Substitutions in a minibinder directed at biphenyl 2,3-dioxygenase

Target, biphenyl 2,3-dioxygenase from Alphaproteobacteria (possibly a single domain): MFARTLKIIFTYFIISFSFINYVISEDLTKQESIEKVVYFKGISGKSHYYEPSELTFYTGKLYRLILKNVSDSKHYFSSNSFSKSIFTRKIQINSNGKKLAEVKGIINEVEVWPNHQIEWWFIPIKTGRFEDLFCKVKDMKSGLKHSEMGMQGVIIIK

Starting binder, a 63-residue minibinder: MSPEEKFESQLSPYASMVMERVAKQLREGPESPEEVAKFARNTLEEIRQFLAQDLQEDLEAMQ

The two are predicted to dock like this:
Amino acid sequence: MFARTLKIIFTYFIISFSFINYVISEDLTKQESIEKVVYFKGISGKSHYYEPSELTFYTGKLYRLILKNVSDSKHYFSSNSFSKSIFTRKIQINSNGKKLAEVKGIINEVEVWPNHQIEWWFIPIKTGRFEDLFCKVKDMKSGLKHSEMGMQGVIIIK
Amino acid sequence: MSPEEKFESQLSPYASMVMERVAKQLREGPESPEEVAKFARNTLEEIRQFLAQDLQEDLEAMQ
Repeated sequence: MFARTLKIIFTYFIISFSFINYVISEDLTKQESIEKVVYFKGISGKSHYYEPSELTFYTGKLYRLILKNVSDSKHYFSSNSFSKSIFTRKIQINSNGKKLAEVKGIINEVEVWPNHQIEWWFIPIKTGRFEDLFCKVKDMKSGLKHSEMGMQGVIIIK
Repeated sequence: MSPEEKFESQLSPYASMVMERVAKQLREGPESPEEVAKFARNTLEEIRQFLAQDLQEDLEAMQ
């Protein structure tokens, strides 16, 4: 009872404090995005990989991560530990330079088809080294997973 | 679940994560208490703003 009451009061204080700060100081709530690009590359039967395969992000900054597939195969960008360590503002999909769709919620993975791209807008919160970035697609020519052919990476949040 | 309860349930985990990051910055980082407070305030406000937008959409859908 007492501990639940303190949590409720603390929650309302944070909510109320945040509303006041939003009204009084817009500079605390509106930051420019930092653009990062990851290319999905490779040739079916030969190789599959992320470029770059090591990504670094800093806590508290708004990122616009562009995932661009320039390969001949569909690819996943999947990291459960990364997804649990960030606030996803949205996934945005554009067509012909215009917004086609936004997806909101907790996003664990994205699939991008050849010659397409998506934007992942997020704020990193929890620091760590996340080594579970990989593509789970199977290469039908080799019989290997794309991760076994080079499509894995590391995400570092500082 | 009420809209208020939904908002609290969505914000609370991120508030805990931010406070954990603050504790780490205070223990390990060279950053001043003022800079750590600024990080916490700005990050929580950004998250609150985006979740509040989603709540407003939910409330409109309930009409």

The site centres on target F87 and I123, which lie in strands, and I125 in an adjoining loop. From the binder's first helix, Y14, M17 and V18 gather around target I125, while R21 and K24 hydrogen-bond to target T59 and T127, respectively. From its second helix, I47, F50 and L51 cover target F87, F39 rests against target T59 and G60, and D54 forms a salt bridge with target K104.

All structures and binding outcomes described here are computed, not measured. Each design is made from the current lead, initially the starting binder, and compared with it.

Design 1. Here R48->T is examined, and predicted binding is diminished by it. Neither side chain makes a lasting target contact from this position in the second helix, and binder D54 even gains a salt bridge with target R89. The contacts do not explain the decline.

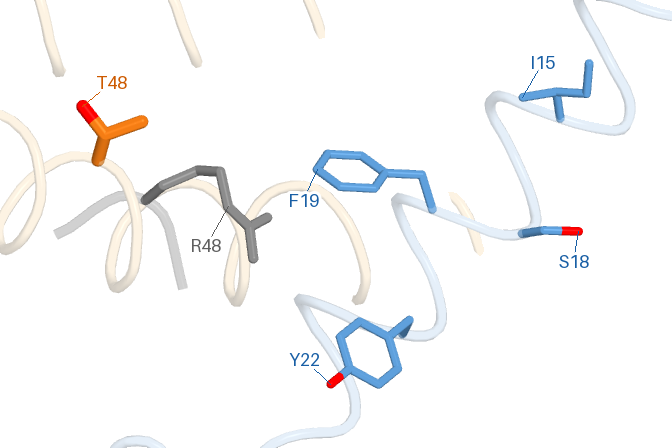
R48->T near target I15, S18, F19 and Y22, with the old side chain in gray, the new one in orange and target residues in blue. Each close-up shows one of several predicted models, with close polar atoms joined by dashes; the text counts only contacts that most of the models share.

Design 2. The predicted affinity conferred by F39->V trails that of the current lead by a wide margin. The variant cannot be placed reliably on the target. The original ring lies against target T59 and G60, and the shorter valine probably cannot cover the surface that a glycine leaves open.

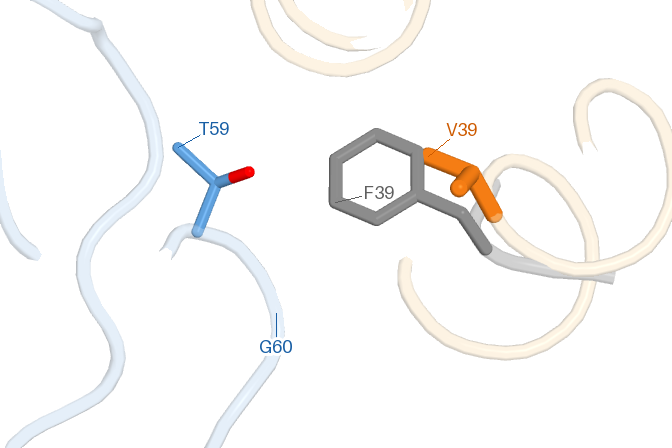
F39->V beside target T59 and G60, with the variant overlaid on the earlier pose.

Design 3. The variant carrying R48->P and F50->V is predicted to be much the weaker binder. Its binding mode is uncertain. Valine removes the ring that meets target F87 and R89, while proline, although replacing a residue without stable contacts, may distort the second helix. Either could be responsible.

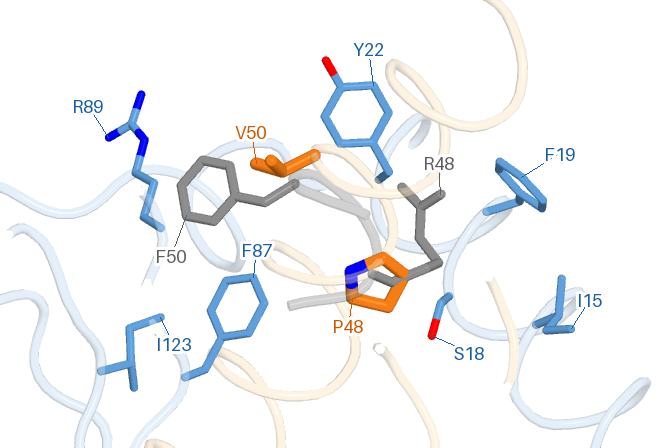
F50->V and R48->P overlaid on the earlier pose, with target residues including F19, F87, R89 and I123.

Design 4. Once F50->Q is introduced, the modelled interaction weakens sharply. Again no dependable complex emerges, this time from changing position 50 alone. Together with the valine variant, this suggests that target F87 and R89 favor a large, flat, nonpolar partner.

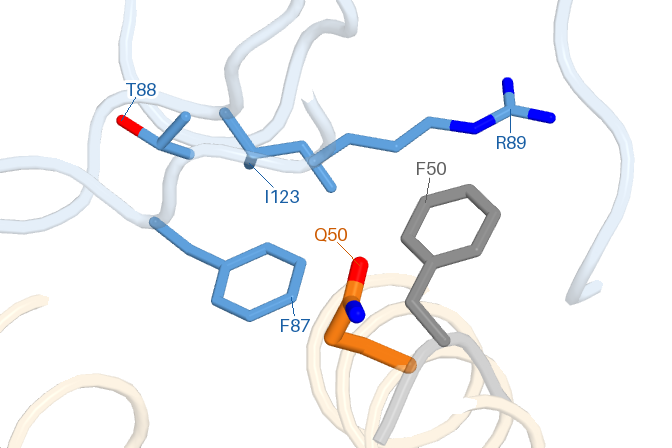
F50->Q near target F87, T88, R89 and I123, with the variant overlaid on the earlier pose.

Design 5. With E4->A applied, binding is expected to be reduced. This position, early in the first helix, has no persistent target contact before or after. Binder R21 loses its packing against target T59, but the contacts offer no clear link between that change and the substitution.

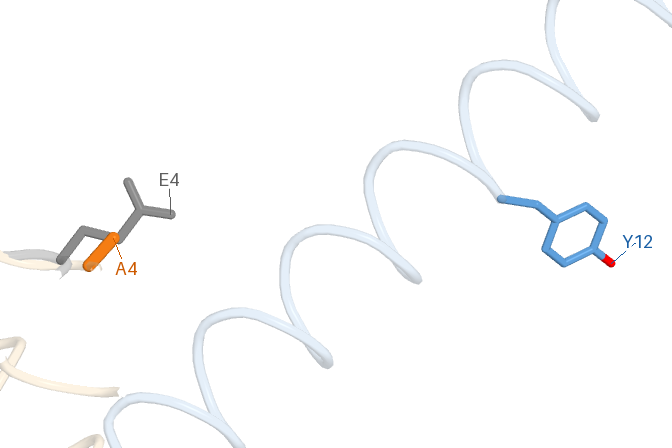
E4->A shown with target Y12.

Design 6. For E45->Q, predicted binding worsens. The acid and the amide both only graze target L28 from the second helix, and binder R21 again loses its packing against target T59. Removing the charge may matter, although no direct contact shows why.

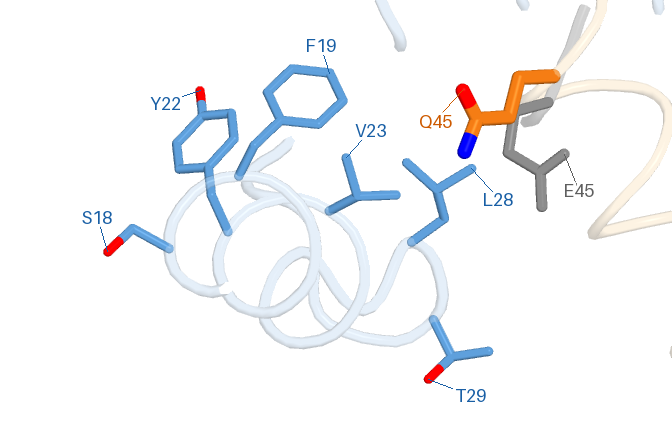
E45->Q among target S18, F19, Y22, V23, L28 and T29.

Design 7. Here R48->S is examined, and computed binding is diminished. Serine brushes target I14 and S18, and binder D54 again pairs with target R89, without net benefit. Since threonine also fares worse, arginine may serve mainly to stabilize the second helix, which it does better than either small hydroxyl residue.

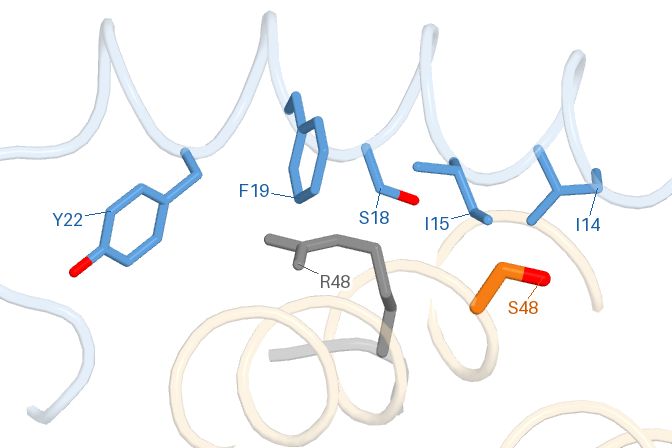
R48->S near target I14, I15, S18, F19 and Y22.

Design 8. The predicted affinity conferred by E8->L and R21->E far exceeds that of the current lead. Position 8 stays clear of the target. At position 21, also in the first helix, arginine's contacts with target T59 give way to glutamate lying along target K126 and T127 and hydrogen-bonding to both the backbone and side chain of T127. The salt bridge from binder D54 to target R89 also appears. Removing a positive charge beside target K126 plausibly helps, though this design cannot separate the two substitutions. Both are carried forward in the new lead.

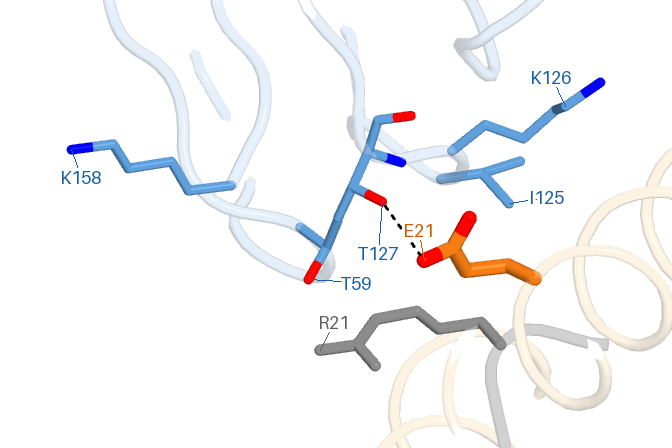
R21->E with target T59, I125, K126, T127 and K158.

Design 9. Built with Q25->I and L51->D, this variant is predicted to be a far weaker binder. The complex is poorly defined. Binder Q25 has only marginal contact with target T127, whereas binder L51 sits against target F87. An acid on that hydrophobic surface is the likelier problem, but neither substitution is tested alone.

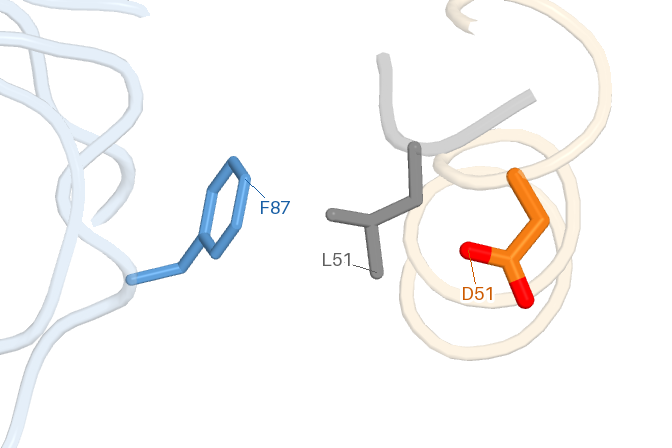
L51->D beside target F87, with the variant overlaid on the earlier pose.

Design 10. Once Y14->W is introduced, the modelled interaction weakens. Tryptophan keeps tyrosine's contacts with target F87 and I125 and extends to target I86 and I106, but binder I47 loses target I125. The larger ring may crowd its neighbours, so that broader contact at one position comes at the expense of overall fit.

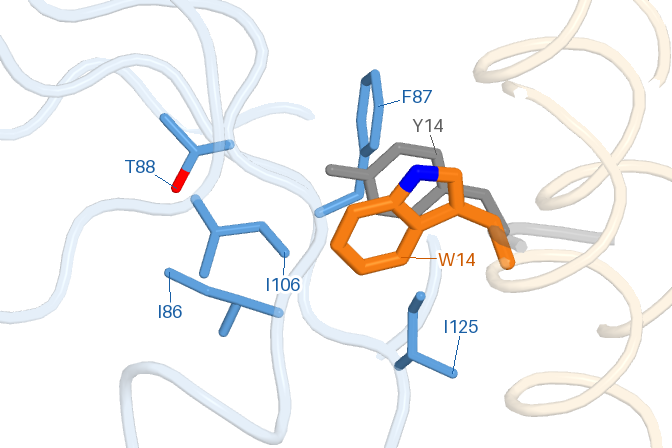
Y14->W with target I86, F87, T88, I106 and I125.

Design 11. With Y14->R and A52->P applied, binding is expected to be greatly reduced. No trustworthy placement is found. Arginine brings a charge to the position facing target F87 and I125, and proline, replacing an alanine with no regular target contact, may break the second helix. Their effects cannot be told apart.

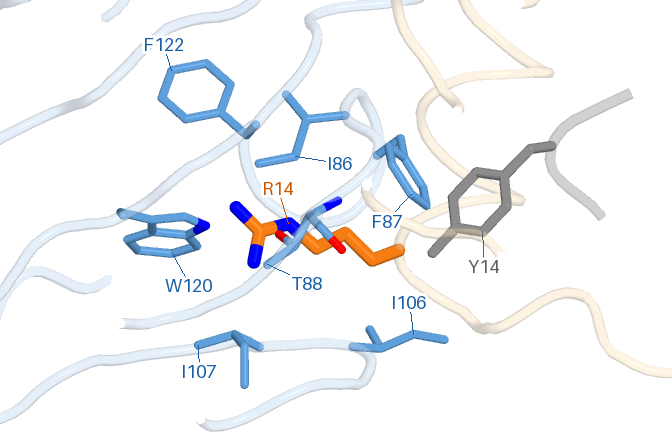
Y14->R overlaid on the earlier pose, with target residues including I86, F87, I106 and W120.

Design 12. For E46->M, predicted binding improves. In the second helix, glutamate lies against target Q31 and I123, whereas methionine joins target L28 and I123, a nonpolar setting that probably suits its flexible, uncharged side chain. The pose also shifts, bringing binder M19 against target I15 and binder V22 against target Y12 and I15 in a target helix. This design becomes the current lead, with M46 added to L8 and E21.

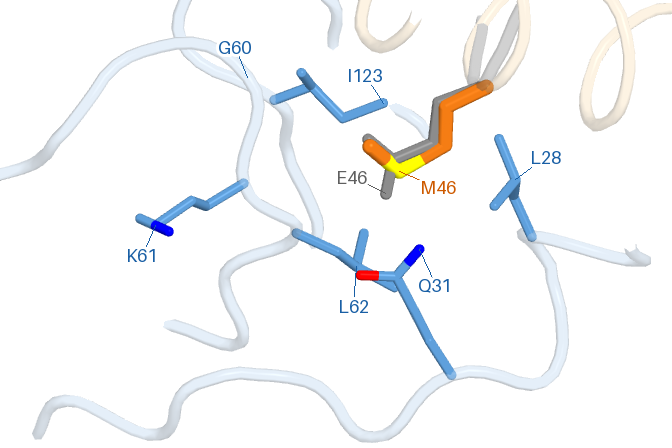
E46->M with target L28, Q31, G60, K61, L62 and I123, the old binder being overlaid on the new pose.

Design 13. Here E21->T is examined, and predicted binding is essentially unaffected. Threonine gives up the contacts with target K126 and T127 and hydrogen-bonds to the backbone of target I125 instead, while binder V22 loses target Y12. A negative charge therefore seems dispensable when a neutral polar residue can engage the same loop. The lead keeps E21.

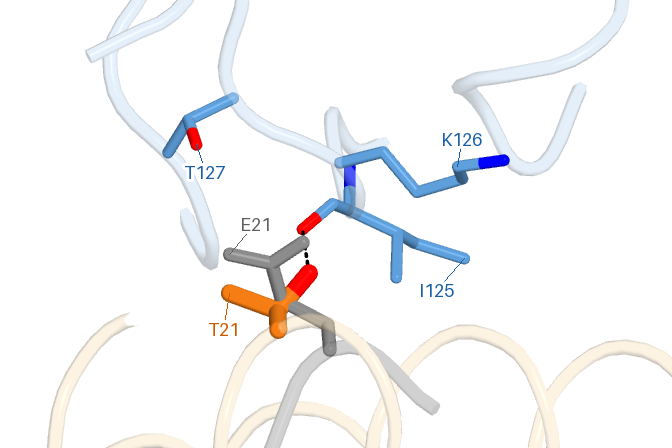
E21->T beside target I125, K126 and T127.

Design 14. The computed affinity conferred by R41->D and E45->R trails that of the current lead. In the lead, binder R41 and E45 flank target Y22 and hydrogen-bond to target S18 and S25, respectively. D41 holds no contact, and R45 retains only the one with target L28. The pose moves, and although binder M46 gains target G60, binder M19, E20 and V22 lose contacts with target I15, K126 and Y12, respectively. The paired charge reversal appears to loosen this side of the interface, with each substitution's share unknown.

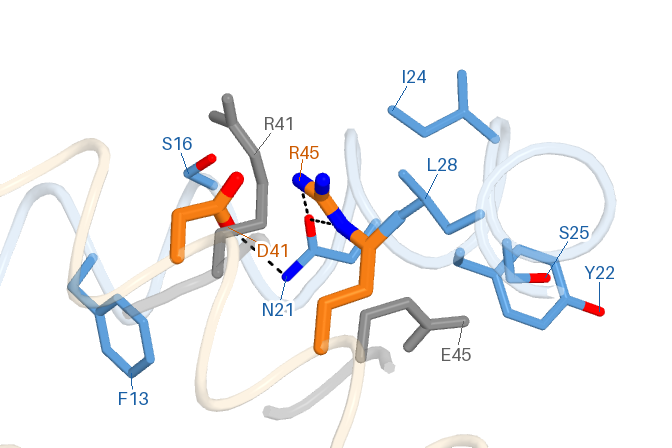
E45->R and R41->D with target residues including S16, Y22, S25 and L28.

Design 15. The E21->R variant, which restores the starting residue, is predicted to be the weaker binder. Arginine still touches target T127 but loses the hydrogen bonds to it and the contact with target K126, and binder V22 parts from target Y12. This isolated reversal supports the inference that position 21 contributes to the gain in design 8.

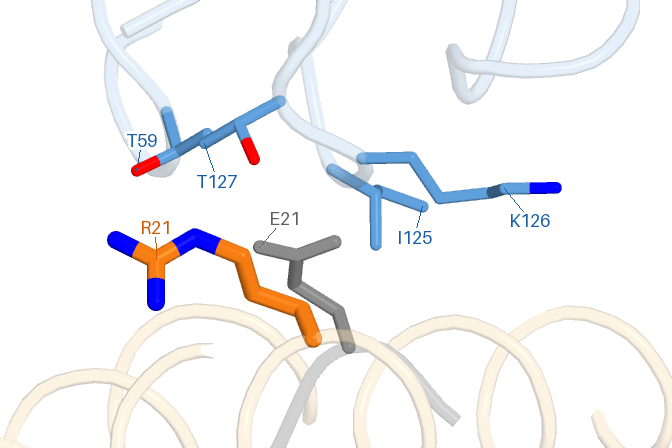
E21->R with target T59, I125, K126 and T127.

Design 16. Once Y14->V and E57->R are introduced, the modelled interaction persists almost unaltered. Valine keeps target F87 but no longer reaches target I125, and binder F50 loses target F87. Late in the second helix, R57 places a positive charge near target R89 and K104, where glutamate only skims K104. The contacts do not explain why these apparent costs are tolerated, but an aromatic ring at position 14 seems inessential in this combination. Neither substitution is retained.

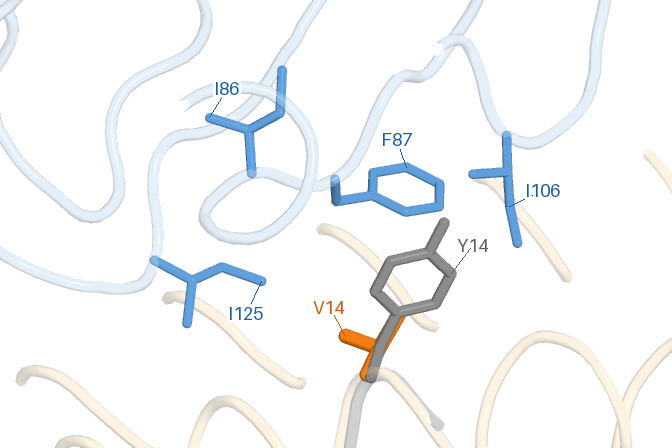
Y14->V with target I86, F87, I106 and I125.

Design 17. With E21->D and A40->S applied, binding is expected to be roughly maintained. Aspartate reproduces glutamate's contacts and hydrogen bonds at target K126 and T127, while serine loses alanine's contact with target I15. Elsewhere, binder Q25 gains target T127, and binder T43 trades packing on target G60 for a hydrogen bond to its backbone and contact with target I125. Binder F39 loses target T59, and binder R41 its hydrogen bond to target S18. These changes may offset one another, and the lead is unchanged.

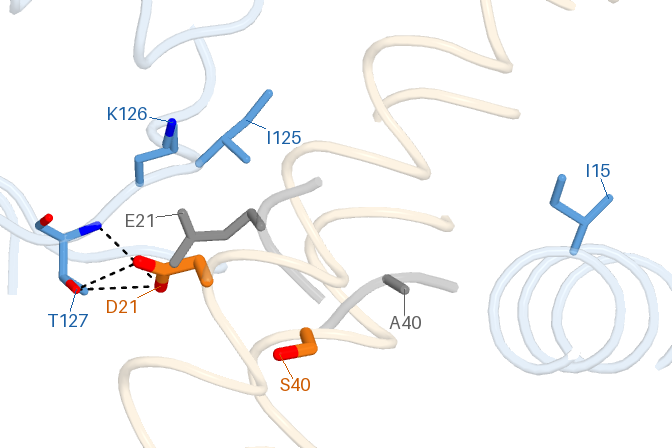
E21->D and A40->S with target I15, I125, K126 and T127.

Design 18. For E21->K, predicted binding worsens greatly. Lysine abandons target K126 and T127 and makes only glancing contact with target I125. The pose shifts, and binder M19 and V22 lose their hold on target Y12 and I15, although binder E57 gains a salt bridge with target K104. As with arginine, repulsion from target K126 and the loss of hydrogen bonds to the loop are plausible causes.

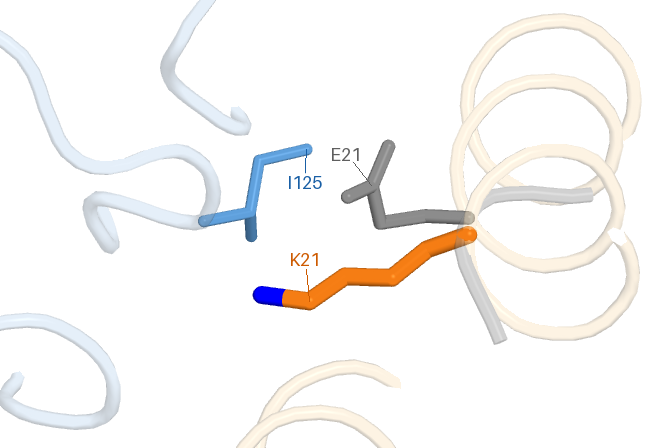
E21->K beside target I125, with the old binder overlaid on the new pose.

The best design overall is design 12, which carries E8->L, R21->E and E46->M. Its interface is modelled with confidence, and it is predicted to bind far better than the starting binder.

Final sequence: MSPEEKFLSQLSPYASMVMEEVAKQLREGPESPEEVAKFARNTLEMIRQFLAQDLQEDLEAMQ

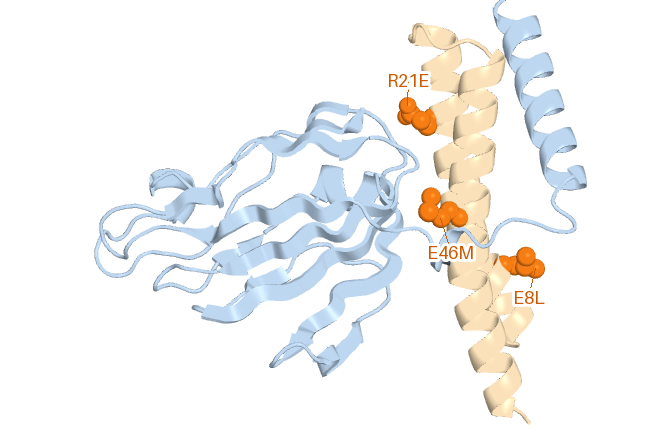
The final complex, with the target in pale blue, the binder in pale orange and side chains that differ from the start as orange spheres.

Against this target, the predictions favor a hydrophobic centre over target F87, I123 and I125, supplied by binder Y14, M17, V18, I47, F50 and L51. Phenylalanine is preferred at binder position 50, and at position 39 beside target T59. Position 14 accommodates tyrosine, or valine in the one combination tried, but tryptophan is disfavored. At position 46, nonpolar methionine is favored over glutamate between target L28 and I123.

At the rim, the predictions favor an acidic or small polar residue at binder position 21 (glutamate, aspartate or threonine) that hydrogen-bonds to the target loop from I125 to T127. They also favor keeping binder R41 and E45 around target Y22. In the final model, binder E20 pairs with target K126, binder D54 pairs with target R89 and K104, and binder M19 and V22 cover target Y12 and I15, although these binder positions are never varied.

The changes to avoid, by prediction, are a positive charge at binder position 21, loss of the ring at 39 or 50, and threonine or serine at 48. Prolines in the second helix and charges at 14 or 51 are also suspect, but appear only in paired substitutions. Even residues with little or no target contact, such as binder E4, cannot be assumed free to change.